Student: The target is Protein S100-A6-like from Percomorphaceae: MSAQPEPCMTNLKEAVFLLIGTYNKYASVEGCKKTLSKNEFKTLIQTEMPELLEKSTCEVGINKLFTDLDQNGDNVVDFQEFVSAVADLACCYHELCPNE

The starting minibinder is: SHRIRRRFRRVRRRILRNVRFTVRTLRGRIGKHDLFDIVVTFRVAKRKMIQAILAGRDPNASIPEYIRELRKIFRRVGATKKQVRKIIRKVQ

Here is the predicted structure of the unmutated complex.
């Protein structure tokens, strides 16, 4: 996020555009669509959420998550699959917060 | 298909309740660094239960493996005996 949001931009719209932008930053074109390879997915997590990699099991966890997301076995993760993982993580962050 | 969709919904709701209870119960023992393994563990359990339903198998057959993975997390974060008991009862 830049220091100043655009007029008429809402936090929710911004969150959606940031999610899309983050995915697109690391995803490369595979045929007709932009997808994440395993290495690109790992790079995304390393760059955007480095704290997830501070535990000794993080590499195994990344591989397990990628395998779970790659349901058709084509070794890539599409945007919808990526968002499903972010949603689960957000739910866990929400439960960790003291406010309910 | 309509019956199968109801069973998938039950699995998804059950797993979500279990993970929310797990994080809540372990509050004070876990931080952001622990959430990744928790998310991965519950997603794998959910996928295995759904796969079992599709194969005509008992979705509960994967619960011992889910508990084994949770116990690795409990050990790492130093969960108390009471916390472990609460979560295992909920998951079963």

Every structure and binding effect we discuss is a computational prediction, not a measurement.

The first trial changes binder Ile30 to Val and Asp37 to Glu. Ile30 rests against target Leu96, and Asp37 hydrogen-bonds to target Thr57. Is this likely to strengthen binding?

Tutor: No, it probably weakens it greatly. The variant cannot be placed reliably, so its contacts and the cause are unknown. The starting design remains the current lead.

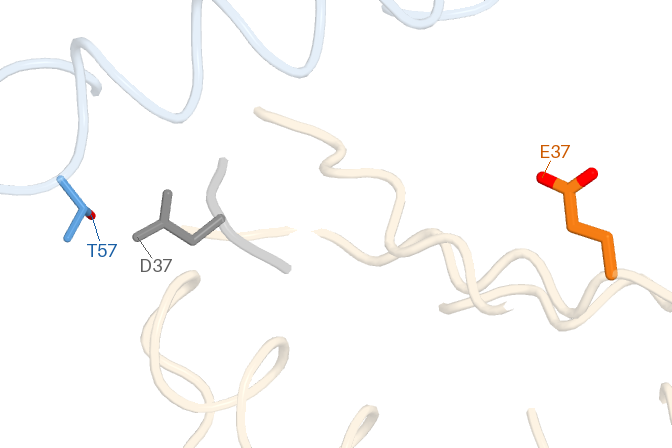
Binder Asp37 to Glu, overlaid on the earlier pose near target Thr57, with the old side chain gray, the new one orange and the target blue. In every panel, a dashed line is a polar contact in that particular model; some don't hold up in repeat predictions, and the text doesn't count them.

Student: Binder Arg24 forms a salt bridge with target Glu95, and binder Arg27 hydrogen-bonds to that residue's backbone. Tell me whether Arg24 to Lys with Arg27 to Asn affects binding.

Tutor: It seems to: predicted binding weakens. No dependable structure emerges, though the shorter side chains may reach target Glu95 less easily.

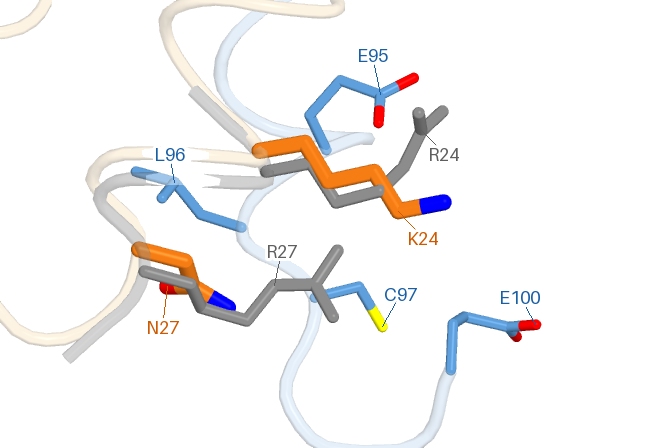
Binder Arg24 to Lys and Arg27 to Asn, near target Glu95 and Leu96.

Student: Binder Val19 grazes target Cys92, and binder His33 lies against target Lys55. Does the variant with Val19 to Ala and His33 to Ala hold on more tightly?

Tutor: Seemingly yes, by a large predicted margin, and it becomes the current lead. Ala19 still grazes target Cys92, while Ala33 meets target Leu52 as well as Lys55. Binder Lys32 gains target Glu51, and binder Val39 loses target Asp88. A small residue at 33 may let helix 2 settle closer, but neither mutation is tested alone.

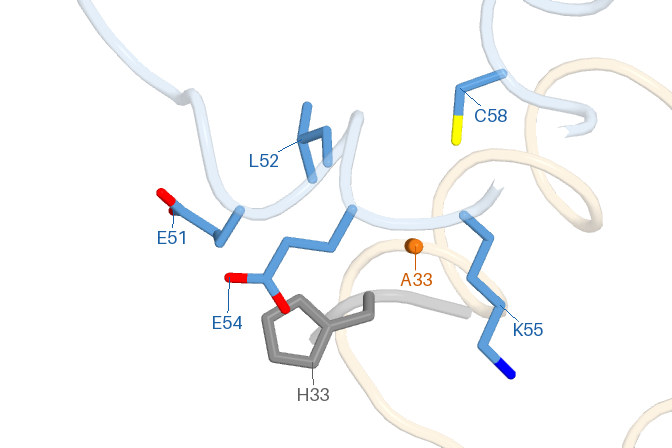
Binder His33 to Ala, near target Glu51, Leu52 and Lys55.

Student: Binder Leu16 touches target Cys91, and binder Leu35 sits among target Cys92, Tyr93 and Leu96. True or false: Leu16 to Lys with Leu35 to Trp binds less tightly than the current lead.

Tutor: True, it is predicted to bind far less tightly. Its placement is uncertain. Tryptophan may be too bulky for that nonpolar patch, and lysine may suit the cysteine contact poorly.

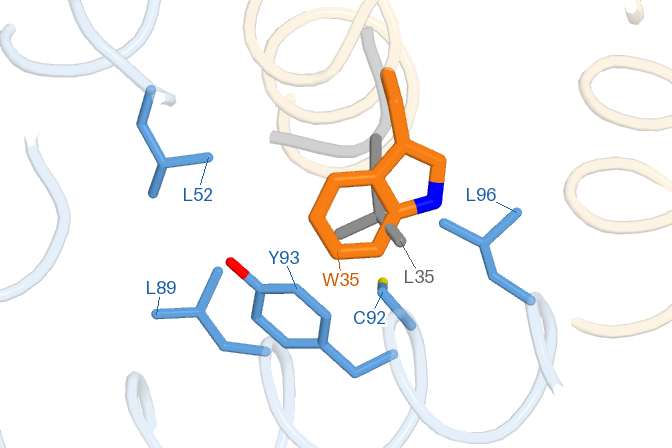
Binder Leu35 to Trp, near target Cys92, Tyr93 and Leu96.

Student: Binder Asp34 forms a salt bridge with target Lys55, and binder Val39 contacts target Leu89 and Cys92. Is Asp34 to Gln with Val39 to Leu likely to strengthen binding?

Tutor: No, it probably weakens it sharply. Gln34 makes no lasting contact, and Leu39 trades target Cys92 for Asp88. Binder Ala33 also loses target Leu52. Removing a charge pair and crowding the helix face could both contribute.

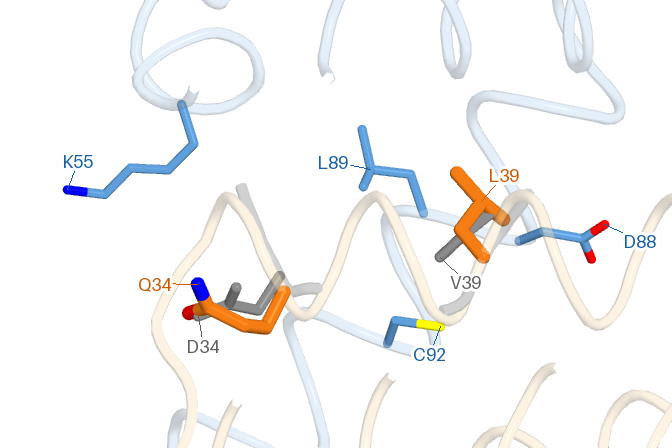
Binder Asp34 to Gln and Val39 to Leu, near target Lys55, Asp88, Leu89 and Cys92.

Student: Binder Arg20 touches target Cys91 and forms a salt bridge with target Glu95. Tell me whether Arg20 to Phe affects binding when paired with Val39 to Ala, at the contact with target Leu89 and Cys92.

Tutor: It seems to: modelled binding weakens greatly. Phe20 keeps both neighbours without the salt bridge, while Ala39 only brushes target Asp88 and Cys92. Alanine may underfill the space, although the lost charge could matter too.

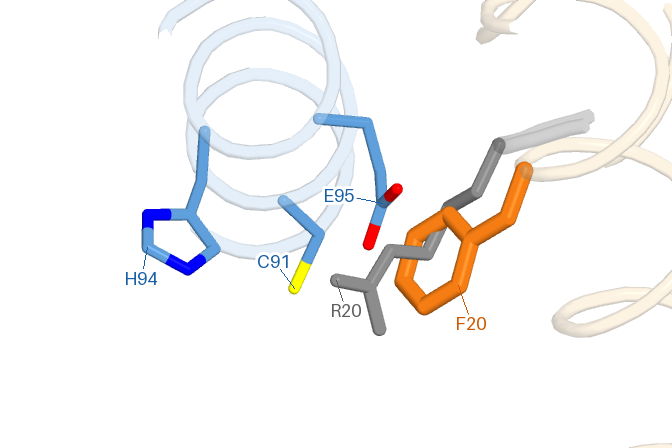
Binder Arg20 to Phe, near target Cys91, His94 and Glu95.

Student: Binder Ile15 has no stable target contact, and binder Arg76, in helix 3, lies against target Lys55. Does the variant with Ile15 to Met and Arg76 to Leu hold on more tightly?

Tutor: Seemingly yes; predicted binding improves, and both mutations join the current lead. Neither new residue steadily touches the target, and binder Glu69 loses its salt bridge to target Lys64. Relief of repulsion between two positive side chains is a plausible reason, though Met15 may also play a part.

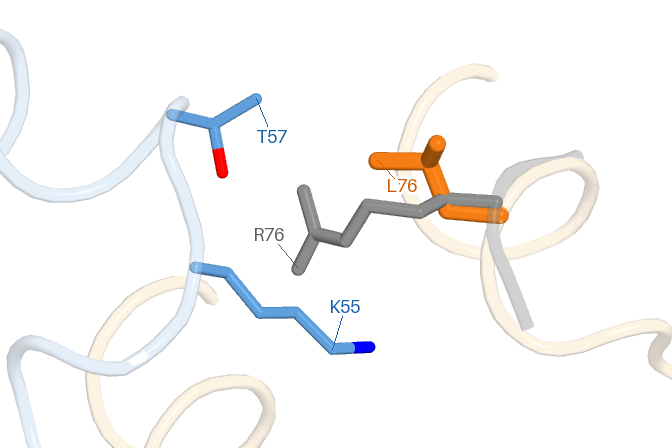
Binder Arg76 to Leu, near target Lys55 and Thr57.

Student: Binder Leu35 nestles against target Cys92, Tyr93 and Leu96, and binder Phe42 against target Asp88. True or false: Leu35 to Tyr with Phe42 to Tyr binds less tightly than the current lead.

Tutor: True, computed binding is much weaker, with no trustworthy arrangement to inspect. Both aromatic replacements at 35 accompany large losses, suggesting limited room, but each comes with another mutation.

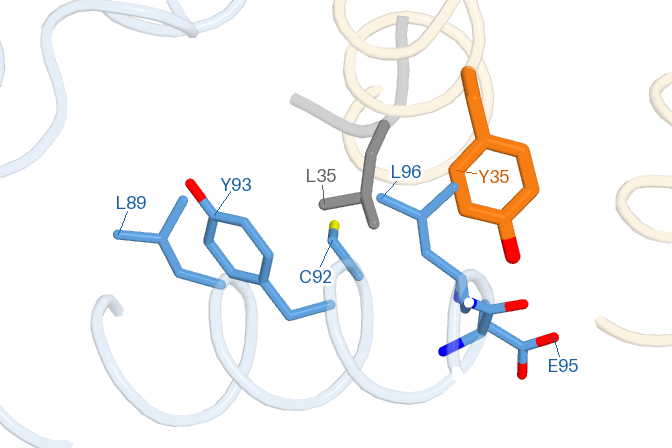
Binder Leu35 to Tyr, near target Cys92, Tyr93 and Leu96.

Student: Binder Val40 contacts target Gly61 and Lys64, while binder Val44 skims target Lys64 and Asp68. Is Val40 to Tyr with Val44 to Asp likely to strengthen binding?

Tutor: No, it probably weakens it greatly. Tyr40 lies against target Leu65 instead, and Asp44 has no steady partner. The ring may not fit where valine approaches the target helix, and a negative charge near target Asp68 may be unwelcome.

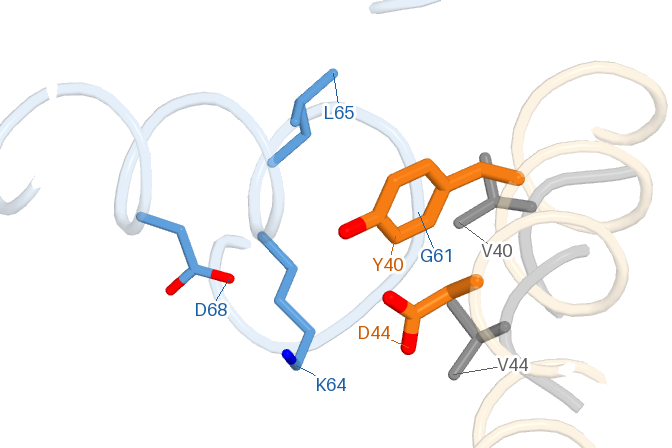
Binder Val40 to Tyr and Val44 to Asp, near target Gly61, Lys64, Leu65 and Asp68.

Student: Binder Ala19 just reaches target Cys92, and binder Arg20 engages target Cys91 and Glu95. Tell me whether Ala19 to Phe with Arg20 to Ile affects binding.

Tutor: It seems to: predicted binding drops steeply. Phe19 presses against target Asp88 and Cys92, and Ile20 keeps its neighbours without the salt bridge. Binder Leu16 and Val39 lose target Cys91 and Cys92 respectively, so the new ring may displace existing packing.

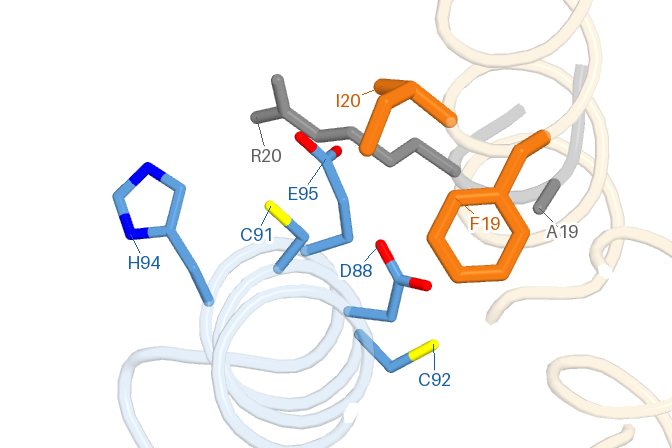
Binder Ala19 to Phe and Arg20 to Ile, near target Asp88, Cys91, Cys92 and Glu95.

Student: Binder Asp37 now only brushes target Thr57. Binder Arg43 forms salt bridges with target Asp68 and Asp88 and a hydrogen bond with target Ser84. Does the variant with Asp37 to Tyr and Arg43 to Asn hold on more tightly?

Tutor: Seemingly not; its predicted grip loosens greatly. The new contacts cannot be read reliably, but a short, neutral asparagine is unlikely to replace an arginine spanning two acidic residues.

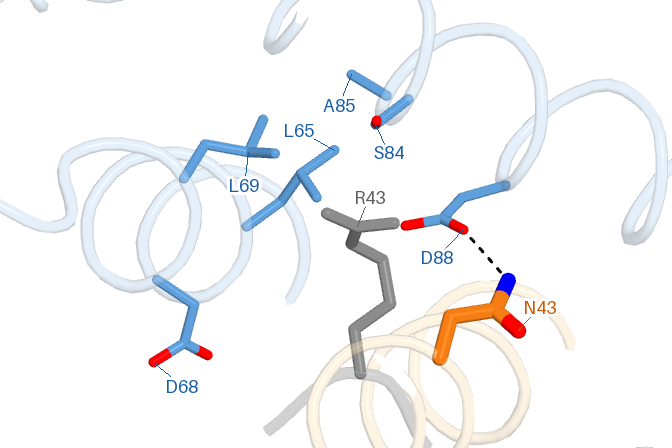
Binder Arg43 to Asn, near target Asp68, Ser84 and Asp88.

Student: Binder Lys32 touches target Glu51 and Tyr93, and binder Val40 touches target Gly61 and Lys64. True or false: Lys32 to Leu with Val40 to Glu binds less tightly than the current lead.

Tutor: True, it is expected to bind far less tightly. Leu32 adds contacts with target Met49 and Leu52, but Glu40 shifts to target Leu65 and sits close to target Asp68. Repulsion between those acids may outweigh any benefit from the added packing.

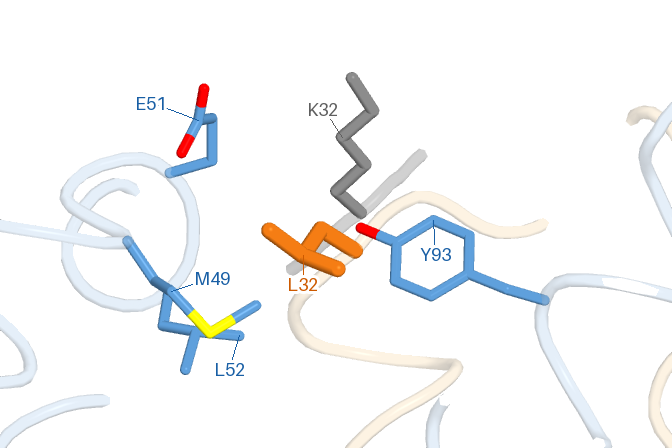
Binder Lys32 to Leu, near target Met49, Glu51, Leu52 and Tyr93.

Student: Is binder Val40 to Ser with Phe42 to Leu likely to strengthen binding? The valine meets target Gly61 and Lys64, and the phenylalanine meets target Asp88.

Tutor: No, it probably weakens it severely. Ser40 hydrogen-bonds to the backbone of target Gly61, and Leu42 hardly reaches target Asp88. Binder Glu69 regains its salt bridge with target Lys64, yet the added polar contacts apparently cannot make up for reduced packing.

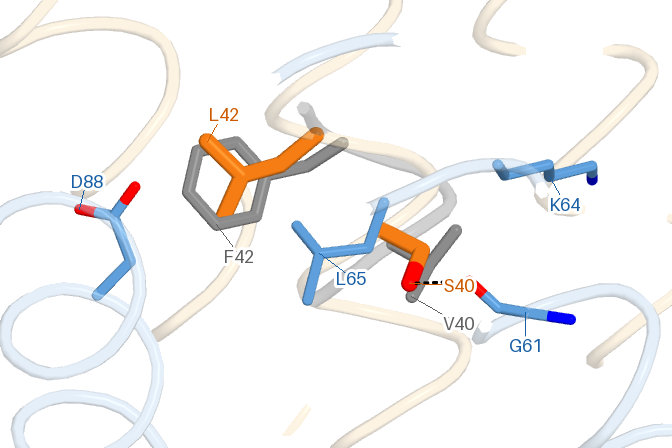
Binder Val40 to Ser and Phe42 to Leu, near target Gly61, Lys64 and Asp88.

Student: Binder Arg20 contacts target Cys91 and Glu95, and binder Ala33 fits against target Leu52 and Lys55. Tell me whether Arg20 to Tyr with Ala33 to Lys affects binding.

Tutor: It seems to: computed binding is far weaker. No convincing placement emerges. Lysine could crowd the site and repel target Lys55, while tyrosine cannot preserve the salt bridge to target Glu95.

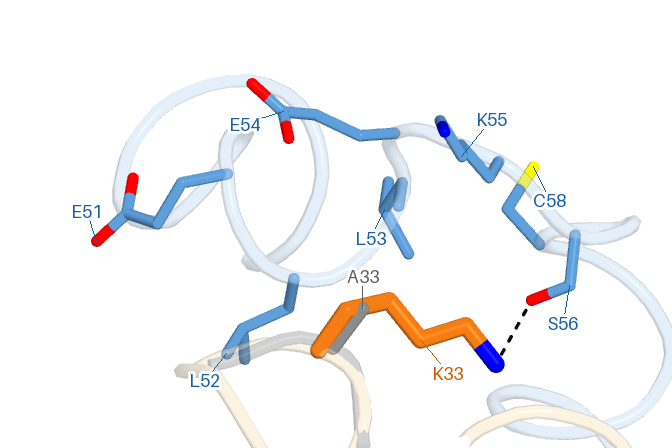
Binder Ala33 to Lys, near target Leu52, Glu54 and Lys55.

Student: Binder Phe36 sits among target Leu52, Gly61, Ile62 and Leu65, and binder Arg43 links target Asp68, Ser84 and Asp88. Does the variant with Phe36 to Arg and Arg43 to Tyr hold on more tightly?

Tutor: Seemingly not; its modelled grip is far looser, and its position is unresolved. The pair probably mismatches both sites, putting charge into a hydrophobic pocket and removing it from an acidic patch.

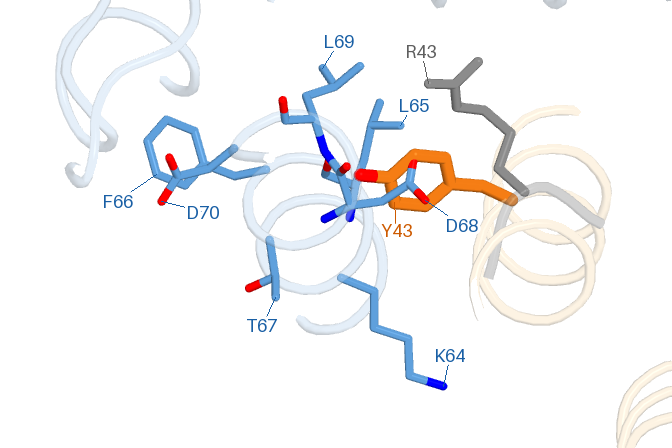
Binder Arg43 to Tyr, overlaid on the earlier pose near target Leu65, Asp68 and Leu69.

Student: Binder Arg20 touches target Cys91 and pairs with target Glu95, while binder Lys32 lies along target Glu51 and Tyr93. True or false: Arg20 to Val with Lys32 to His binds less tightly than the current lead.

Tutor: False; predicted binding is roughly equal, and the current lead stays. Val20 keeps both neighbours without the salt bridge. His32 adds contact with target Leu52 and a hydrogen bond to target Tyr93. Either that salt bridge is dispensable or histidine compensates, so the earlier losses cannot simply be blamed on replacing Arg20.

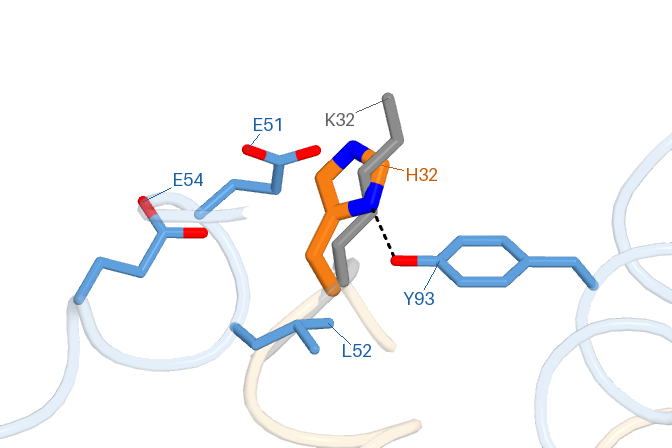
Binder Lys32 to His, near target Glu51, Leu52 and Tyr93.

Student: Binder Asp37 grazes target Thr57, and binder Val40 rests on target Gly61 and Lys64. Is Asp37 to Glu with Val40 to Leu likely to strengthen binding?

Tutor: No, it probably weakens it. Glu37 has no stable contact, while Leu40 reaches target Lys64, Leu65 and Asp68 but leaves Gly61. Binder Ile30 loses target Leu96. With packing both gained and lost, the contacts do not clearly explain the decline.

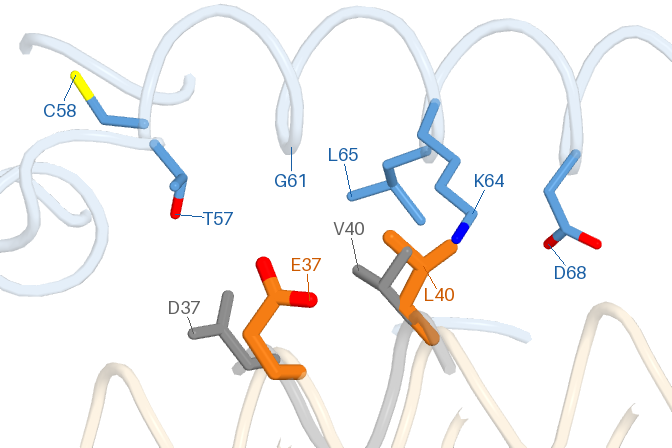
Binder Asp37 to Glu and Val40 to Leu, near target Thr57, Gly61, Lys64 and Leu65.

Student: Binder Leu16 touches target Cys91, and binder Arg47 forms a salt bridge with target Asp68. Tell me whether Leu16 to Tyr with Arg47 to Tyr affects binding.

Tutor: It seems to: predicted binding weakens greatly. Tyr16 still meets target Cys91, but Tyr47 lies against target Gln71 with no salt bridge. Binder Arg20, Arg24 and Arg27 also lose some packing. Both the missing charge pair and a disturbed helix 1 could be responsible.

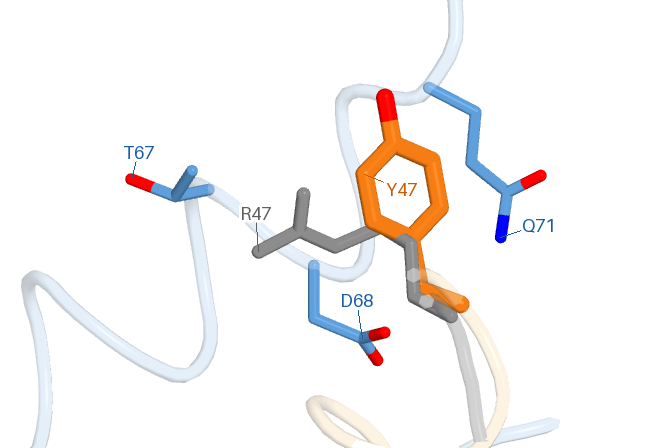
Binder Arg47 to Tyr, near target Thr67, Asp68 and Gln71.

Student: Which design ranks best overall?

Tutor: The one carrying Ile15 to Met, Val19 to Ala, His33 to Ala and Arg76 to Leu. It is predicted to bind far better than the start, with a confidently modelled interface. Its sequence is: SHRIRRRFRRVRRRMLRNARFTVRTLRGRIGKADLFDIVVTFRVAKRKMIQAILAGRDPNASIPEYIRELRKIFRLVGATKKQVRKIIRKVQ

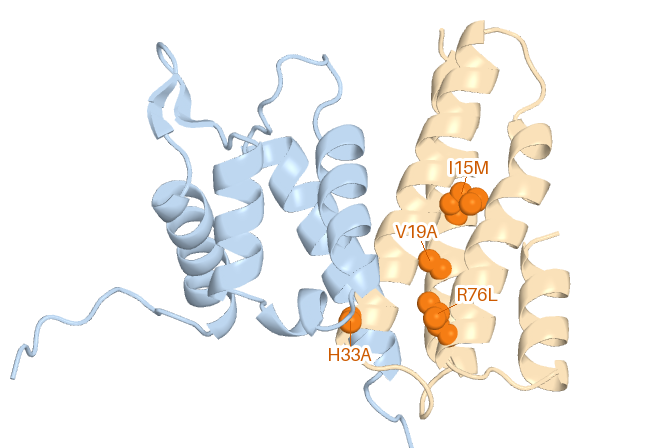
The final complex, with the target pale blue, the binder pale orange and the side chains that differ from the start as orange spheres.

Student: What does this target want from a binder?

Tutor: Because the mutations come in pairs, each position's preference is an inference. The predictions favor a closely fitted hydrophobic face on binder helix 2: Leu35 against target Cys92, Tyr93 and Leu96, Phe36 among target Leu52, Ile62 and Leu65, and compact valines at binder positions 39 and 40, with Phe42 alongside. Binder Leu16, Val23 and Ile30 extend the packing along the target's last helix.

Around that face, they favor matching charges: binder Arg43 and Arg47 at the acidic patch of target Asp68 and Asp88, binder Arg24 and Arg27 at target Glu95, and binder Asp34 at target Lys55. Alanine suits binder positions 19 and 33, while 20 and 32 tolerate valine and histidine together.

They disfavor large aromatics at binder positions 19 and 35, resizing either central valine, and placing like charges together, whether positive at binder 33 or 76 near target Lys55, or negative at binder 40 or 44 near target Asp68.